Engineer: How does a small helical binder grip a surface where lysines and arginines lie among acidic side chains and loop backbone? The target is an Spx/MgsR family RNA polymerase-binding regulatory protein from Bacteroidota.

Target sequence: MKLYGIPNCDTVRKARAYLSDKEITYDFHDYKVEGITSEKIKEWLTQVPLDKLFNKASTSWRELTEKQKASASSKVNAIKLMVKSPTIIKRPVLEDDGGKVLAVGFKKEVYDGVMGNGLNNER

Starting 69-residue minibinder: GSEDEEELRILESEKAQIEDELEDKEYSVRNGEGADIEEYKAYIKKLRKWLKETKAKIKKAKAKIKKQQ

Predicted structure:
Amino acid sequence: MKLYGIPNCDTVRKARAYLSDKEITYDFHDYKVEGITSEKIKEWLTQVPLDKLFNKASTSWRELTEKQKASASSKVNAIKLMVKSPTIIKRPVLEDDGGKVLAVGFKKEVYDGVMGNGLNNER
Amino acid sequence: GSEDEEELRILESEKAQIEDELEDKEYSVRNGEGADIEEYKAYIKKLRKWLKETKAKIKKAKAKIKKQQ
Repeated sequence: MKLYGIPNCDTVRKARAYLSDKEITYDFHDYKVEGITSEKIKEWLTQVPLDKLFNKASTSWRELTEKQKASASSKVNAIKLMVKSPTIIKRPVLEDDGGKVLAVGFKKEVYDGVMGNGLNNER
Repeated sequence: GSEDEEELRILESEKAQIEDELEDKEYSVRNGEGADIEEYKAYIKKLRKWLKETKAKIKKAKAKIKKQQ
């Protein structure tokens, strides 16, 4: 599994604690150290709606003008913005080893379902 | 749609995320979860302000669209 985010963020800390407590092996991708590629964001956008990938409950989003927010509704412009300013991307993002997005953000109930602790793992 | 409809869609998306974050943090404060309850309370105050502002913009945007119909 791969976990993408910023290590000092509350939701990222909660996700890392969850994975460690379950003894699940994962690689961590630090947005601020490694950046993020347009190709990776394009892959995510085939799986997750654009509006779910933006962190709209953040100061970074609230500081955008109305024109900038409207411009960011385009995938091309959204990708440019996320590559330039990864802190505006929702975090953490959890991937399986094949690049499938398993979760965006952290909720224990969602992680429980993904990790096979509930009926949702019958697949 | 129109520029006004796209603005409304964006505002509704902002409102939804703020509401979800409020629910999560208010739950944490009510149940005493987390090491930084005072930071959560400060964030809740900020989220409530943002929610009020976003709701006001939604009301204006809806009125503008209705006037065009």

Analyst: Any polar group it buries gives up water and needs a partner in return. All structures and binding changes here are computed, with no measurement to confirm them.

Engineer: Binder I10, in helix 1, rests against target K69 and A70. How's binding affected by I10P?

Analyst: Negatively, by prediction. Proline only grazes target D51 and K56, and binder S13 loses its hydrogen bond to K56. Lacking a backbone NH, proline probably distorts the helix. The starting sequence remains the working design.

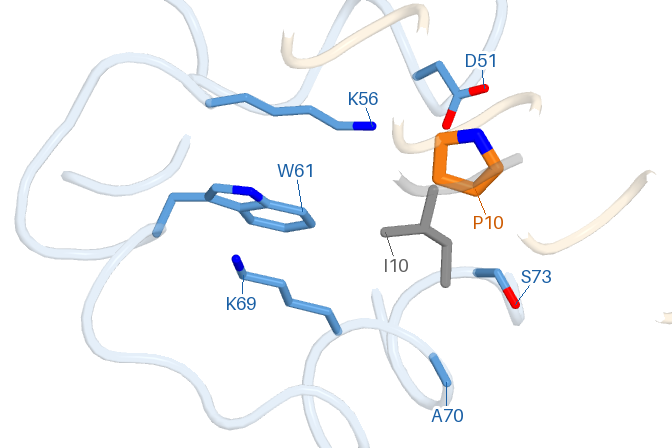
I10P near target K56, K69 and A70, with the old side chain gray, the new one orange and target residues blue. The close-ups each come from a single predicted structure, whose polar contacts are dashed; the discussion ignores those that don't recur across predictions.

Engineer: Binder W50, in helix 2, covers target A57, S58, T59 and R62. What does W50D do to affinity?

Analyst: It leaves predicted affinity about the same, and W50 stays. Aspartate touches only R62, forming a salt bridge, while binder Y43 loses its hydrogen bond to target A57. The charge pair may offset the lost contacts.

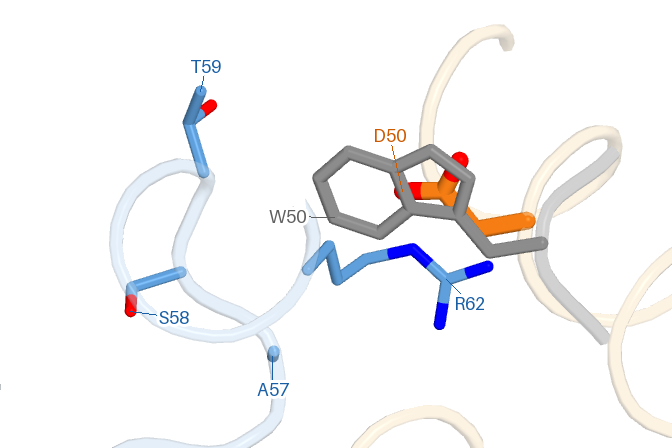
W50D beside target A57, S58, T59 and R62.

Engineer: Binder E6, in helix 1, just brushes target S73. Is binding enhanced by E6N?

Analyst: Yes, it's predicted to be, and this mutant becomes the working design. Asparagine brushes S73 just as lightly, so the contacts don't explain the gain.

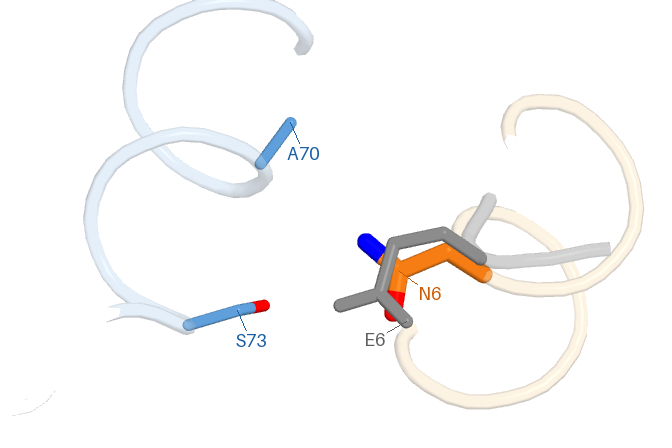
E6N near target A70 and S73.

Engineer: Binder Q17 lies against target K56 and hydrogen-bonds to the backbone of D51, F54 and K56. Binder E21 grazes target A57, and binder E53 pairs with target R62. What would you anticipate from Q17M, E21Y and E53F together?

Analyst: A steep predicted decline, so they're dropped. The mutant has no reliable bound position. Methionine can't replace glutamine's hydrogen bonds, nor phenylalanine the salt bridge, but the blame can't be divided.

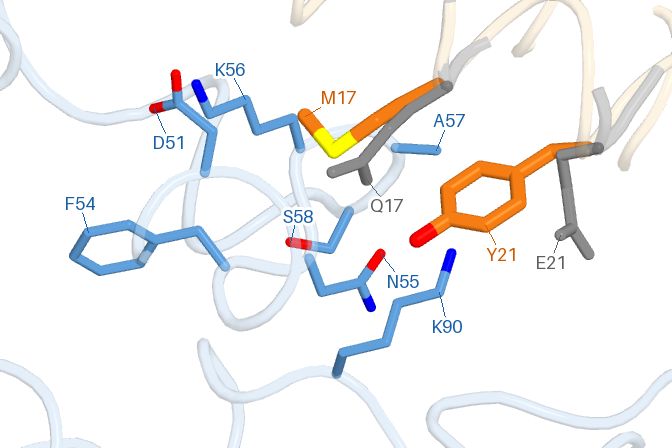
Q17M and E21Y laid onto the earlier design's pose, near target D51, F54, K56 and A57.

Engineer: Binder I18 contacts target A57, which binder E21 grazes, and binder Y40 lies against target D10 and hydrogen-bonds to it. How's binding affected by I18G, E21D and Y40V?

Analyst: Very negatively in the prediction, with no dependable placement on the target. Glycine removes packing and may loosen helix 1, while valine lacks tyrosine's reach and hydroxyl. Any of the three could contribute, and none is kept.

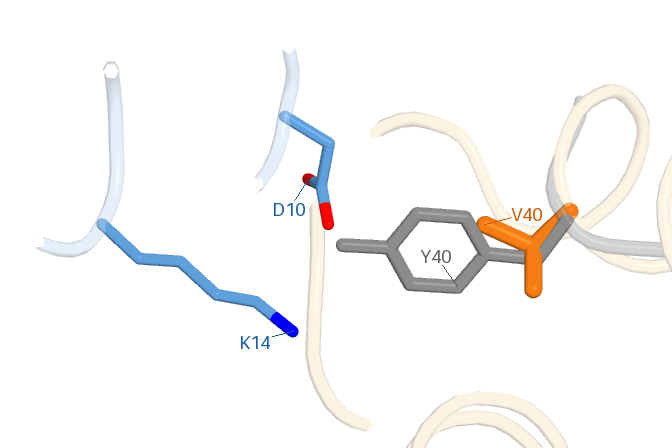
Y40V laid onto the earlier design's pose, near target D10 and K14.

Engineer: Binder E7 sits near the like-charged target E66, and binder Y43 hydrogen-bonds to the backbone of target A57. What do E7L and Y43R do to affinity?

Analyst: They raise predicted affinity, and both enter the working design. Leucine packs against E66, arginine keeps the bond to A57, and binder D24 gains a salt bridge with target K107. Relieving repulsion plausibly helps, though neither mutation is isolated.

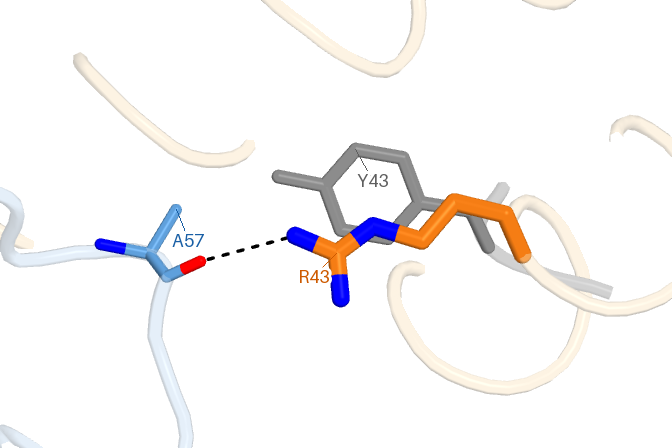
Y43R beside target A57.

Engineer: Binder Q17 now hydrogen-bonds to the backbone of target F54 and K56, and lies against K56. Is binding enhanced by Q17N?

Analyst: No, it's predicted to diminish, so Q17 stays. Asparagine retains both K56 contacts but loses F54, and binder W50 comes off target A57. One methylene shorter, the amide probably can't reach both backbone sites.

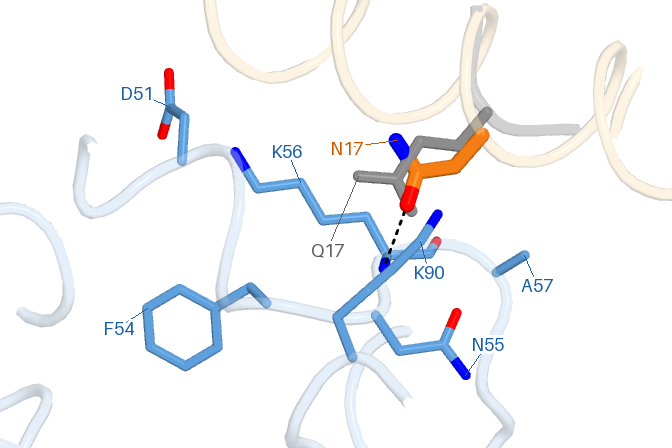
Q17N near target F54, K56 and A57.

Engineer: Binder I10 now rests on target K69, while binder E3 in helix 1 and A35 in the loop have no persistent target contact. What would you anticipate from E3Q, I10A and A35G?

Analyst: A predicted improvement, and all three join the working design. Alanine packs against target W61 as well as K69, Q3 grazes target A70 and S71, and G35 stays clear. Binder N6 gains contact with A70, although binder R9 loses a salt bridge to target D51, and binder W50 loses contact with target T59 and a backbone hydrogen bond to R62. A smaller residue 10 may let the helix settle closer, but the credit can't be assigned.

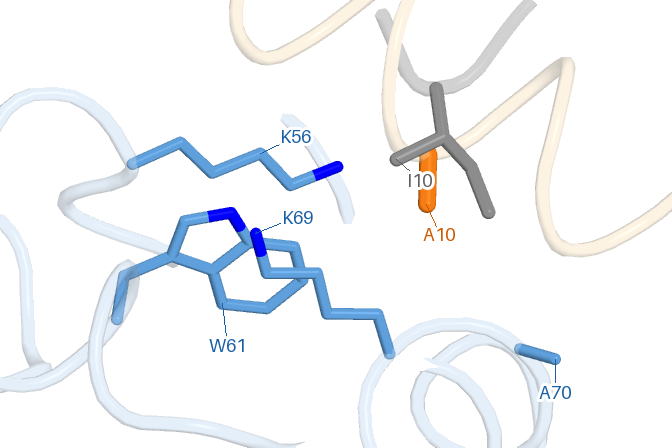
I10A near target W61, K69 and A70.

Engineer: Binder N6 contacts target A70, binder A10 contacts target W61 and K69, and binder E21 grazes target A57. How's binding affected by N6F, A10G and E21I?

Analyst: Predicted binding falls sharply, and none is kept. Phenylalanine lies against target S73, glycine only brushes K56, and isoleucine still grazes A57. Binder S13 gains a hydrogen bond to target D51, but binder L7 and I18 lose their packing. Helix 1 may sit less well with the added ring or without alanine's methyl.

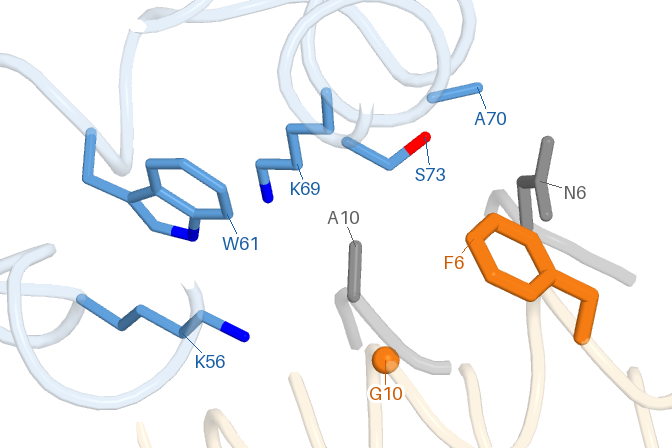
A10G and N6F near target K56, W61, K69, A70 and S73.

Engineer: Binder E14, in helix 1, packs against target K56 and W61, hydrogen-bonds to W61, and forms salt bridges with R62 and K69. Binder N6 contacts target A70. What do N6L and E14M do to affinity?

Analyst: They greatly reduce predicted affinity and are discarded. The binder shifts, and neither new residue holds a contact. Binder A10, W50 and T54 lose links to target W61, A57 and R62, respectively. Losing the carboxylate is a likely cause, though N6L may contribute.

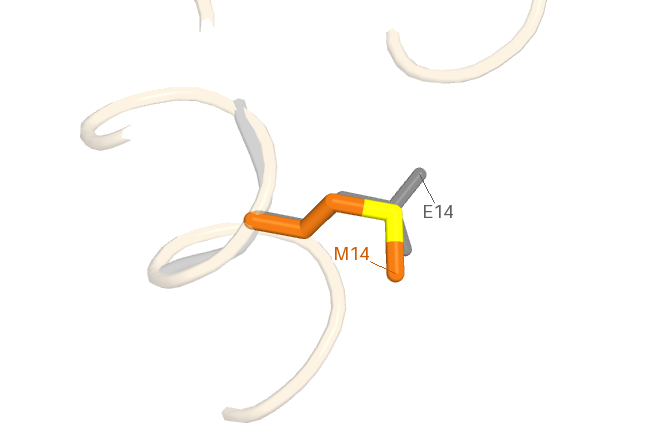
E14M with the old binder laid onto the new pose, where no target residue is close enough to be drawn.

Engineer: Binder A10 and E14 both touch target W61 and K69. Is binding enhanced by A10W with E14I?

Analyst: No, it's predicted to be much diminished, with no trustworthy bound arrangement. Tryptophan may crowd the space alanine fits, and isoleucine can't pair with the positive charges. Their effects can't be separated, and the working design stands.

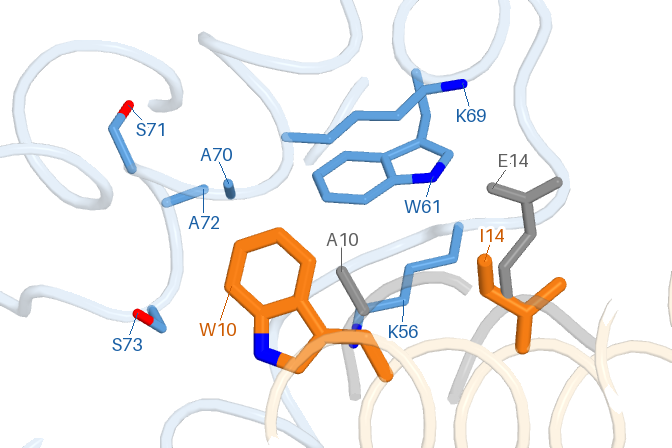
A10W and E14I near target K56, W61, K69 and A70.

Engineer: Binder R43, in helix 2, hydrogen-bonds to the backbone of target A57. What would you anticipate from R43F?

Analyst: A large predicted decline, so R43 stays. Phenylalanine only skims A57, and binder A10 loses contact with target W61. Tyrosine and arginine can both donate a hydrogen bond, whereas phenylalanine's ring can't. That probably matters, though the W50D mutant lost this bond at little apparent cost.

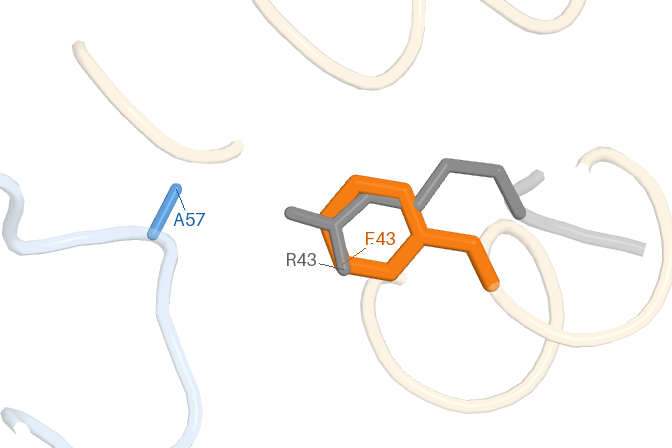
R43F beside target A57.

Engineer: Along binder helix 2, E39 grazes target R13, R43 bonds to target A57, and E53 pairs with target R62. How's binding affected by E39S, R43I and E53K?

Analyst: Negatively, by prediction, and none carries forward. Serine and isoleucine make no lasting contact, and lysine puts a positive charge beside R62. Binder E14 and T54 also lose their bonds to R62, and E14 comes off target K56. Repulsion and the missing donor at 43 are both plausible contributors.

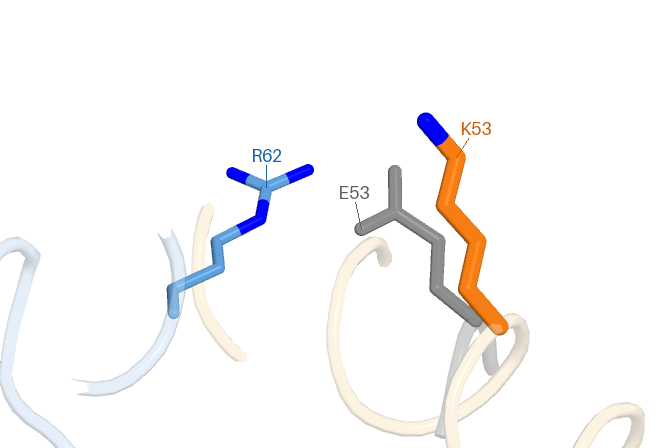
E53K beside target R62.

Engineer: Binder E14 still contacts target K56 and W61 and bridges R62 and K69. What does E14K alone do to affinity?

Analyst: It cuts predicted affinity severely, leaving no credible docked position, so E14 stays. Lysine would put a positive charge among three others. Together with the methionine and isoleucine mutants, this suggests the site needs an acid.

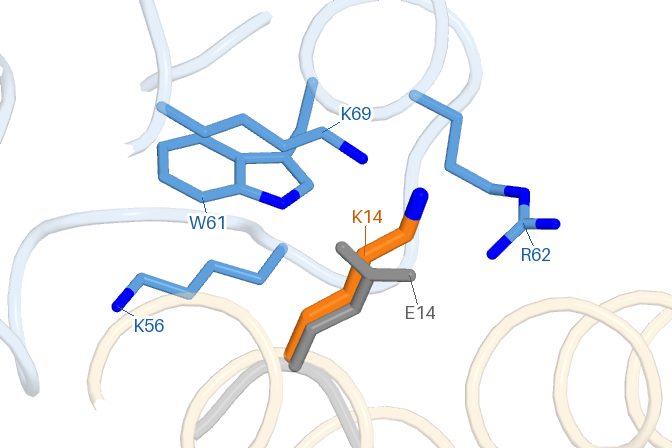
E14K laid onto the earlier design's pose, near target K56, W61, R62 and K69.

Engineer: Binder W50 now covers target A57, S58 and R62. Is binding enhanced by W50M?

Analyst: No, it's predicted to weaken, so W50 stays. Methionine keeps A57 and R62 but loses S58, and binder I18 comes off A57. It offers neither tryptophan's broad face nor aspartate's charge, which may explain the loss, though aspartate was tried in an earlier design.

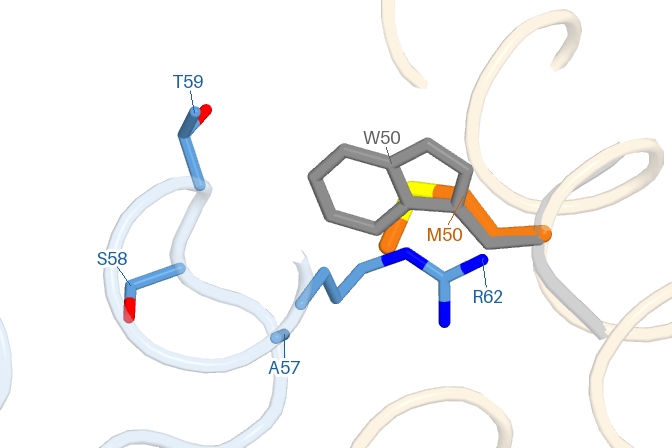
W50M beside target A57, S58, T59 and R62.

Engineer: Binder L7 contacts target E66, binder A10 contacts target W61 and K69, and binder Q17 bonds to the backbone of target F54 and K56. What would you anticipate from L7A, A10T and Q17L?

Analyst: A major predicted decline, with no convincing placement, and all are dropped. Alanine has less packing surface, branched threonine suits helices poorly, and leucine can't make glutamine's hydrogen bonds. No single cause is established.

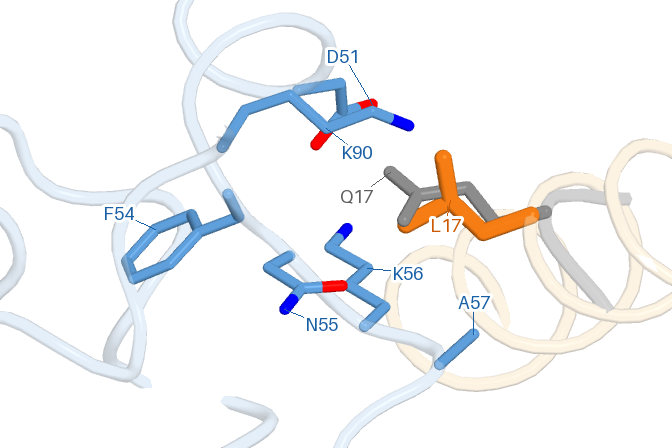
Q17L laid onto the earlier design's pose, near target F54, K56 and A57.

Engineer: Which design comes out best, and what does this target want?

Analyst: The working design carrying E3Q, E6N, E7L, I10A, A35G and Y43R. It's predicted to bind far better than the start, with a confidently modelled interface.

Final sequence: GSQDENLLRALESEKAQIEDELEDKEYSVRNGEGGDIEEYKARIKKLRKWLKETKAKIKKAKAKIKKQQ

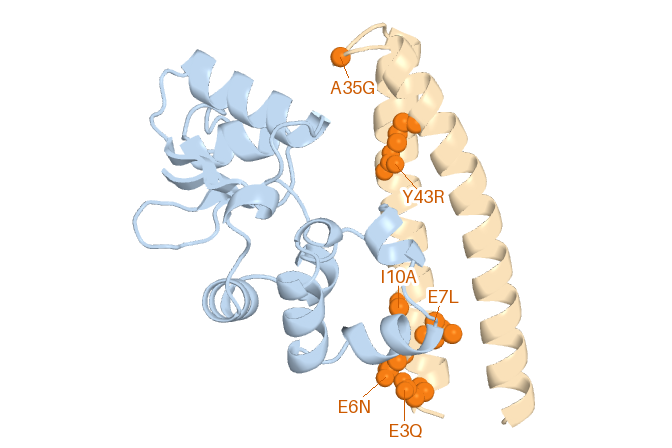
The final complex, with the target pale blue, the binder pale orange and side chains that differ from the start as orange spheres.

Analyst: The predictions favor an acid at binder position 14, facing target W61, R62 and K69. They favor glutamine's reach at 17 and a hydrogen-bond donor at 43, both meeting the target's loop backbone. At 50, tryptophan's broad face suits the surface by target R62, and an acid may substitute. Neutral asparagine is preferred to glutamate at 6.

Leucine at 7, alanine at 10 and glutamate at 53 have support only from combined mutations. Binder S13, I18, K25, Y40 and T54 add modelled contacts whose individual worth is untested.

The predictions argue against proline at 10, a shorter amide at 17, positive charge at 14 and probably 53, and replacing the interface's hydrogen-bonding side chains with purely hydrophobic ones.